# Fitting a nanobody to UPF0235 protein A7A08_01086

How can a binder cover nonpolar side chains and exposed backbone while accommodating the charges around them? This site on UPF0235 protein A7A08_01086, from Hyphomicrobiaceae, poses that problem: its helices and loops mix aliphatic residues, glycine and proline with acidic and basic groups.

Target: MPFRRDSEGVLLAVRLTPKSGRDQVEGIEEFDGAPVLKARVRAVPEDGKANSALEKLIAKWIGLPHTNVSVEKGGKSRLKQVRLEGDAETLDVVVRSRVKDLEA

Starting nanobody: DVQLVESGGGLVQAGGSLRLSCAASGFTLSDYSVYWGRQAPGKGREWVSGIFQGLGLKAYAKSVKGRFTISRDNAKNTLYLQMNNLKPEDTALYYCARPAGSDSLEEYWGQGTQVTVSS

Structure prediction before any mutation:
């Protein structure tokens, strides 16, 4: 699974393609032997715009306020760690459900 | 038009309880993720509790888990927040919201209802 939970919530592993023709969570793929969530945003990669767009896209995909979603690591990298703040057990189940919807 | 109207706030002593209501119109409450948030004076907005679209799972912020209970009545299209064992740090304007979803780009918020917890 392209995510893990900890005491603060869930961390997503995301490979982000900025400056794309669409804002979309596309599916799961392998990157360097580990599963990652594939996402793209229209926003350019400059001045944190792509990170902000990714946060909004993930918040929409999960159903959380934008303020509960933040890029924790990978600020300038295409491989991002995205924090979902909340009850880790519940968020684990929600994220698994959203991932399953991508495979359908 | 989408509207969210909160009620049930007030002044309560620490250790007390309140039940907040959020009447939704212009959409079916059970078709969307919905949540309660709060904002204390001079602070940012804090997500408190939500019900997620799909499985209808409920989640709580760590600071309120075990004390607050979110629920909804689909027949009345109304969201509730039962708040027990209230503390002075729970003092805030409480609002309900519908975040952006898979078929909607816009977030909607109510005007809020004030909860004040005295020590």
């Amino acid at each position: 699974m392209p995510f893990r939970r900890d005491s603060e919530g869930v961390l997503l592993a995301v490979r982000l393609t900025p400056k794309s023709g669409r804002d979309q969570v596309e599916g799961i793929e392998e990157f360097d032997g580990a599963p990652v969530l594939k996402a793209r945003v229209r926003a350019v990669p400059e001045d944190g715009k792509a990170n902000s767009a990714l946060e909004k896209l993930i918040a929409k995909w999960i159903g959380l306020p934008h303020t509960n979603v933040s890029v924790e690591k990978g600020g300038k990298s295409r491989l991002k760690q995205v924090r979902l703040e909340g009850d880790a057990e519940t968020l684990d189940v929600v994220v698994r459900s959203r991932v399953k919807d991508l495979e359908a | 038009d989408v509207q969210l109207v909160e009620s049930g706030g007030g002044l309560v002593q620490a250790g007390g309880s309140l039940r907040l209501s959020c009447a939704a119109s212009g959409f079916t409450l059970s078709d969307y993720s919905v949540y309660w948030g709060r904002q204390a004076p001079g602070k940012g907005r804090e997500w408190v509790s939500g019900i997620f679209q799909g499985l209808g799972l409920k989640a709580y912020a760590k600071s309120v888990k075990g004390r607050f209970t979110i629920s909804r009545d689909n027949a009345k299209n109304t969201l509730y927040l039962q708040m027990n064992n209230l503390k002075p740090e729970d003092t805030a304007l409480y609002y309900c919201a519908r975040p952006a979803g898979s078929d909607s780009l816009e977030e909607y918020w109510g005007q809020g209802t004030q909860v004040t917890v005295s020590s």

Numbering runs sequentially along each chain rather than by an antibody scheme. All structures and effects on binding are computed, not measured. Each mutant is made from and compared with the reference, the best design so far, initially the starting nanobody.

## 1. G54I

What happens to predicted affinity when G54I enters the binder?

Prediction: It holds steady. The CDR2 glycine has no persistent contact, whereas isoleucine rests against target R98. The binder also gains contacts with target T90 and D87, but its Q53 loses a backbone hydrogen bond to target R98. These changes may cancel, and glycine stays.

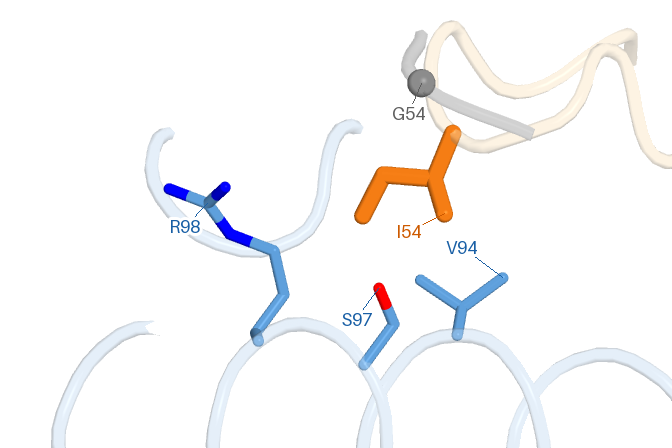
G54I near target V94, S97 and R98, with the old residue gray, the new orange and the target blue. Throughout, dashed lines are the polar contacts of just the one model drawn; the text follows the consensus of the predictions, so the two can differ.

## 2. S33Y

Does S33Y disrupt the modelled association?

Prediction: Yes, association is disrupted. This CDR1 serine lies against G63 in a target loop, and with tyrosine the binder cannot be placed reliably. A ring probably needs more room than this close approach to backbone allows. Serine stays.

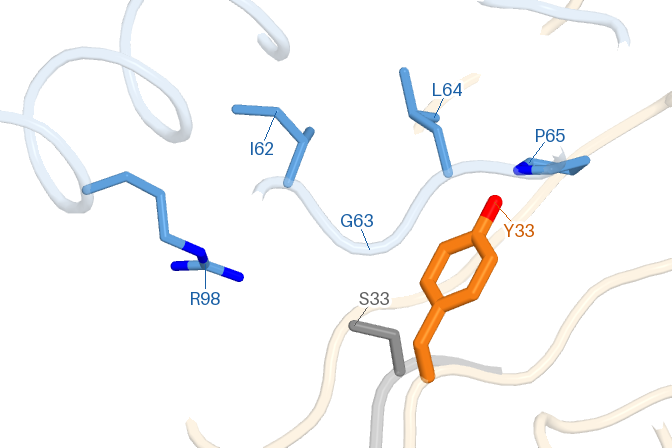
S33Y beside target I62, G63, L64 and P65.

## 3. Q53T

Is Q53T predicted to bind more strongly?

Prediction: No, it appears comparable. The CDR2 glutamine hydrogen-bonds through its backbone to target R98. Threonine preserves that bond and adds a side-chain bond to the same arginine, perhaps only repaying the cost of shedding water. The reference is unchanged.

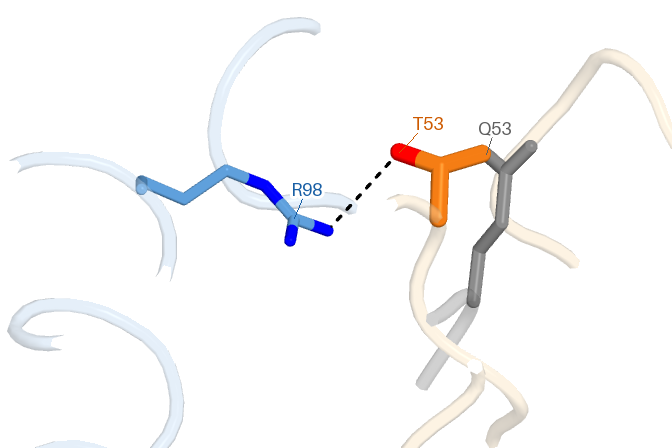
Q53T beside target R98.

## 4. S104Y

How does computed affinity respond to S104Y?

Prediction: It stays level. Neither serine nor tyrosine at this CDR3 position makes lasting contact with the target, so the added aromatic surface apparently goes unused. The replacement is set aside.

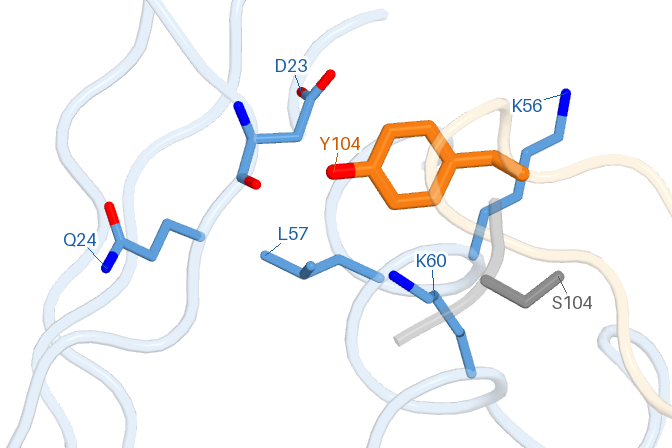
S104Y near target D23, Q24, K56 and K60, with the old binder laid onto the new pose.

## 5. F52L

Is F52L expected to disrupt association?

Prediction: Yes, association suffers. The CDR2 phenylalanine nestles among target I62, G63, L64 and V94, while the leucine mutant has no dependable binding geometry. Leucine is also hydrophobic, which suggests that the ring's size and flat shape matter. Phenylalanine stays.

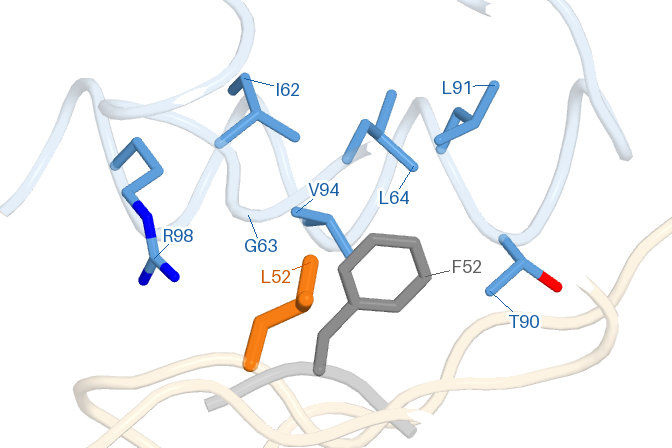
F52L among target I62, G63, L64 and V94.

## 6. F52M

Does F52M give stronger predicted binding?

Prediction: No, it appears weaker and is dropped. The binder's placement becomes uncertain. Methionine is flexible and nonpolar, but a thin chain presumably cannot fill the space between target L64 and V94 as the ring does.

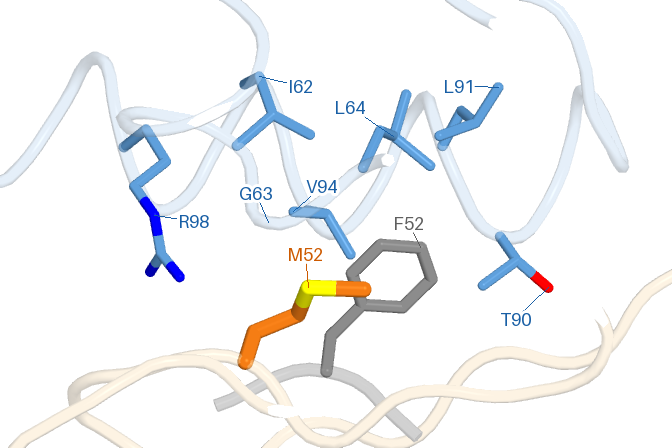
F52M among target I62, G63, L64 and V94.

## 7. Q53R

What does Q53R do to modelled affinity?

Prediction: Affinity rises. Arginine keeps glutamine's backbone bond to target R98, lies against that residue and hydrogen-bonds to the backbone of target W61. This brings positive charges together, but arginines can stack, and the added contacts plausibly outweigh the repulsion. Q53R becomes the reference.

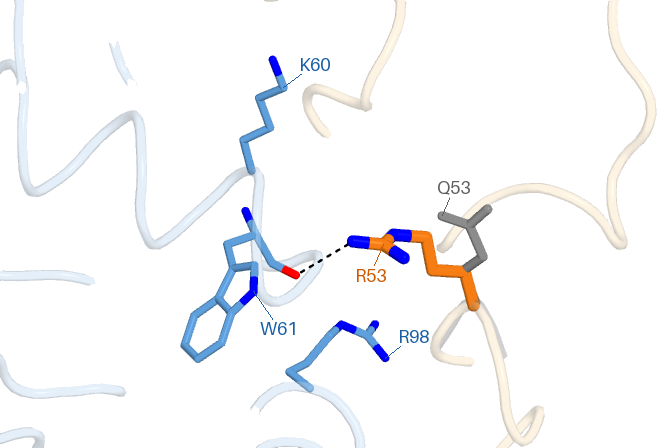
Q53R with target K60, W61 and R98.

## 8. L55E

Does L55E disturb the computed association?

Prediction: No, association is unaffected. The CDR2 leucine only grazes target V93 and S97. Glutamate forms a salt bridge with target R98, and binder S102 gains a backbone hydrogen bond to target K60. Competition from water may explain why these bring no advantage. Leucine stays.

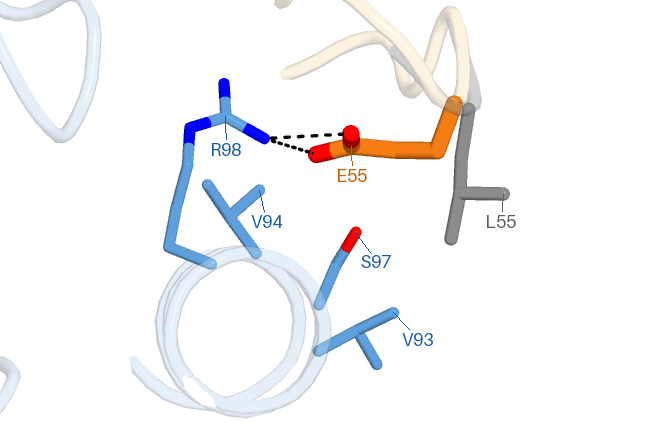
L55E near target V93, S97 and R98.

## 9. L57T

Is L57T expected to bind more tightly?

Prediction: No, it looks similar. The CDR2 leucine meets V93 and V94 on a target helix. Threonine keeps the V94 contact, while binder L55 settles against target S97, possibly compensating. Leucine's bulk seems dispensable, though the reference stands.

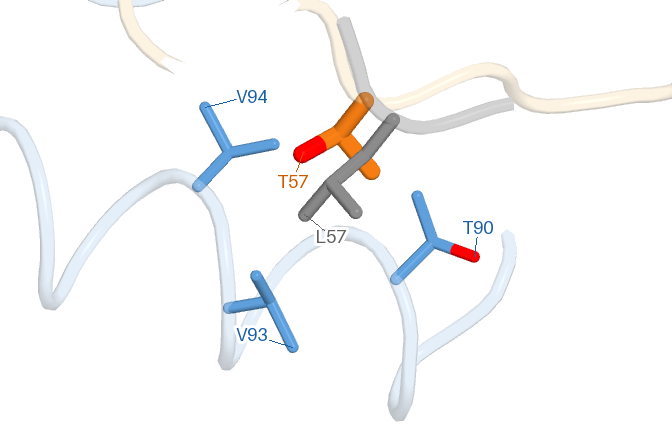
L57T facing target T90, V93 and V94.

## 10. R53E

What happens to predicted affinity with R53E?

Prediction: Affinity falls. Arginine engages target W61 and R98, whereas glutamate leaves the complex poorly defined. An acid might seem suited to target R98, but it cannot donate a hydrogen bond to the W61 backbone, which may matter more. Arginine stays.

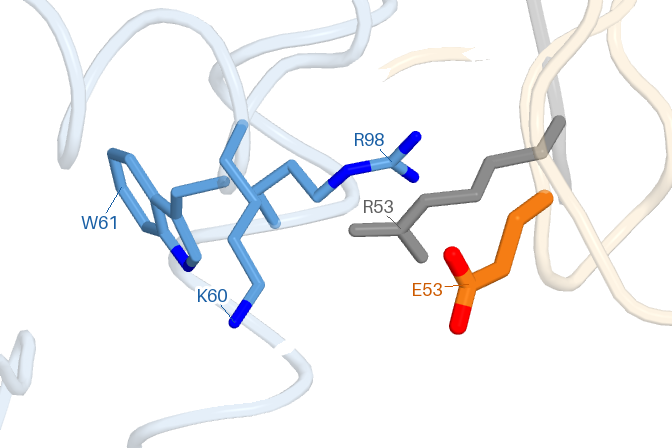
R53E with target K60, W61 and R98.

## 11. R53I

Does R53I disrupt the modelled complex?

Prediction: Yes, association is impaired, and arginine is retained. No trustworthy arrangement emerges. Isoleucine removes the like-charge pairing with target R98 but lacks arginine's reach and hydrogen bonding toward target W61. Nonpolar packing alone seems insufficient here.

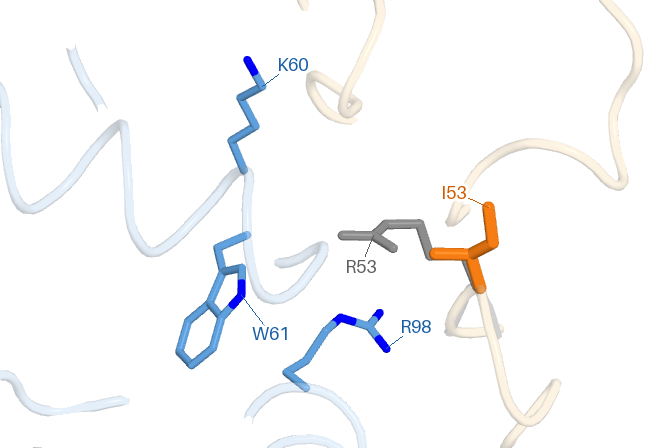
R53I with target K60, W61 and R98.

## 12. F52D

Is F52D predicted to strengthen binding?

Prediction: No, binding appears far weaker. In the current reference, the ring touches target I62, G63, L64, T90, L91 and V94. Aspartate yields no settled placement, probably because it removes that packing and puts a charge in nonpolar surroundings. The reference stands.

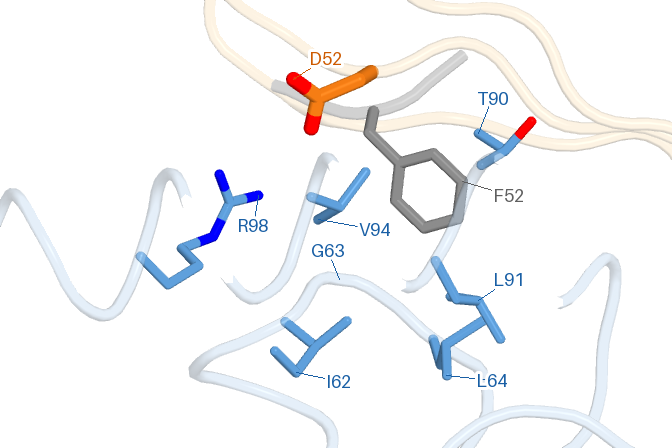
F52D laid onto the earlier design's pose, among target I62, L64, L91 and V94.

## 13. S33F

How does S33F affect computed affinity?

Prediction: Affinity falls sharply. Serine fits against target G63, but the phenylalanine mutant cannot be positioned with confidence. Since tyrosine also fares poorly, ring bulk is a likelier obstacle than tyrosine's hydroxyl. Serine remains.

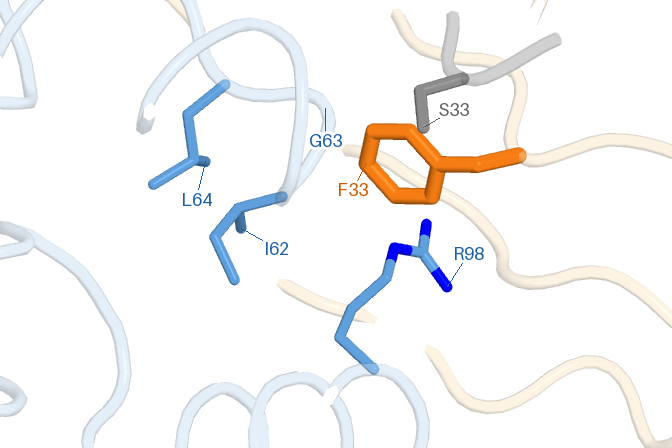
S33F beside target I62, G63 and L64.

## 14. G101N

Is G101N expected to interfere with association?

Prediction: No, association is essentially unchanged. Glycine and asparagine at this CDR3 position both merely brush target K60. The amide seems to find no useful partner and is not carried forward.

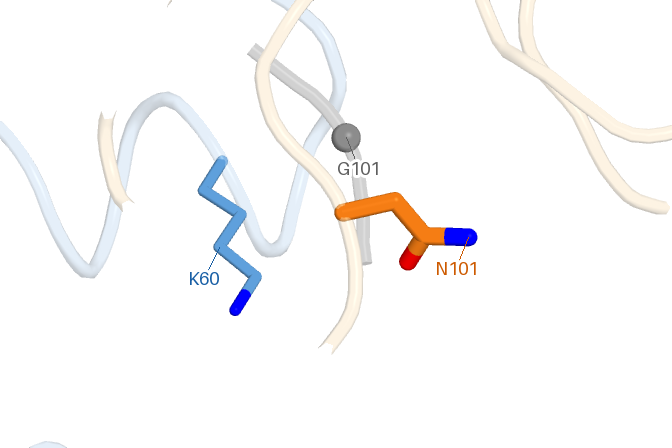
G101N near target K60.

## 15. S33R

Does S33R bind more strongly in the model?

Prediction: No, it appears much weaker and is discarded. Serine's contact with target G63 gives way to an unresolved interface. Flexible, charged arginine shares little with the aromatic replacements except size, again suggesting a cramped position.

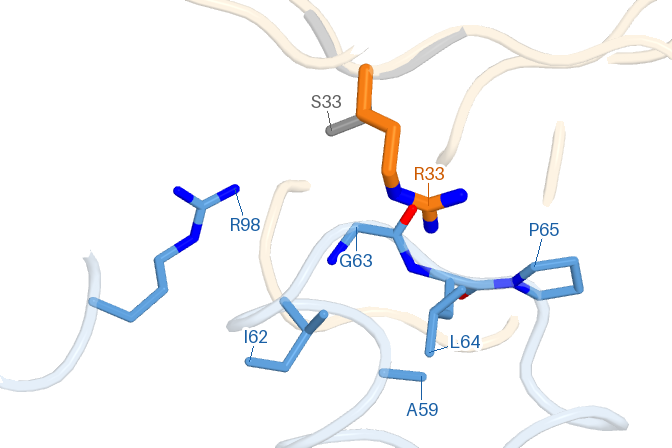
S33R laid onto the earlier design's pose, near target G63, P65 and R98.

## 16. F52S

What becomes of predicted affinity with F52S?

Prediction: It drops steeply, and phenylalanine stays. The mutant has no reliable docking arrangement. Small, polar serine would likely leave a gap where the ring meets target I62, L64, L91 and V94, so lost packing appears costly even without aspartate's charge.

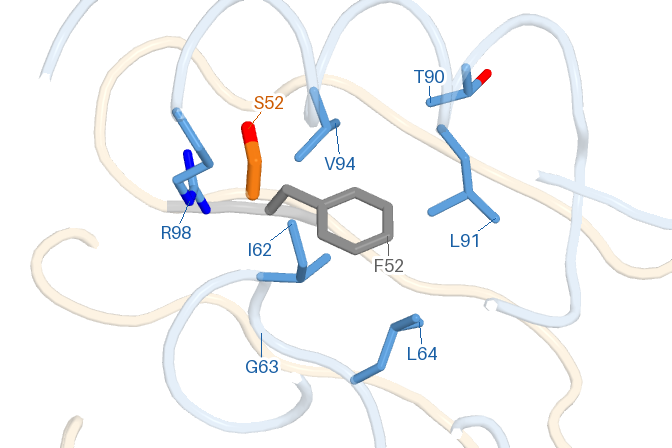
F52S laid onto the earlier design's pose, among target I62, L64, L91 and V94.

## 17. S102G

Does S102G disrupt the computed association?

Prediction: No, association is greatly promoted. The CDR3 serine only skims target K60, whereas glycine hydrogen-bonds to it through the backbone. Elsewhere, binder A59 meets target D87, and binder K62 bonds to the backbone of target S7. Glycine's conformational freedom may let the loop, and the binder with it, sit closer. S102G joins Q53R in the reference.

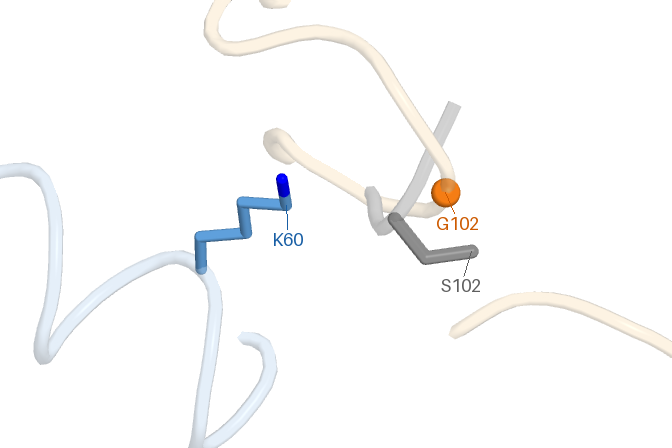
S102G beside target K60.

## 18. L57A

Is L57A predicted to bind more strongly?

Prediction: Yes, it appears stronger and becomes the reference. Leucine presses against target T90, V93 and V94, while alanine only lightly meets T90 and V94, and binder L55 gains contact with target S97. Contacts alone do not explain the gain. Alanine may relieve crowding against the helix more than branched threonine does, although those mutants have different backgrounds.

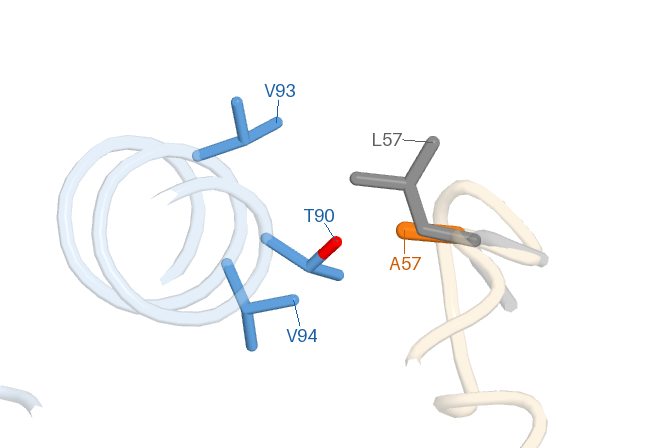
L57A facing target T90, V93 and V94.

## What this target asks of a binder

The best design overall is Q53R/L57A/S102G, predicted to bind far better than the starting nanobody.

Final sequence: DVQLVESGGGLVQAGGSLRLSCAASGFTLSDYSVYWGRQAPGKGREWVSGIFRGLGAKAYAKSVKGRFTISRDNAKNTLYLQMNNLKPEDTALYYCARPAGGDSLEEYWGQGTQVTVSS

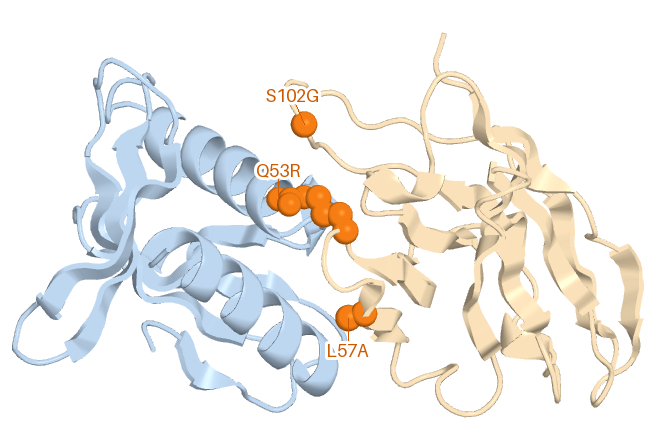
The final complex, with the target pale blue, the binder pale orange and side chains that differ from the start as orange spheres.

The predictions favor phenylalanine at binder position 52, covering the nonpolar patch around target I62, L64, L91 and V94, and a small serine at binder position 33, against target G63. At binder position 53 they favor arginine, which reaches the target's W61 backbone while lying along R98. Small residues are preferred at binder positions 57 and 102: alanine facing the helix, and glycine offering its backbone to target K60.

Other modelled contacts, untested by replacement, support these. Binder Y35 and W47 rest on target P65, and binder K65 forms salt bridges with target D87 and E89.

The replacements tried at binder positions 54, 55, 101 and 104 bring no predicted benefit, even where they add contacts. The predictions argue against bulk at binder position 33, glutamate or isoleucine at 53, and trading the ring at 52 for an aliphatic, small polar or acidic side chain.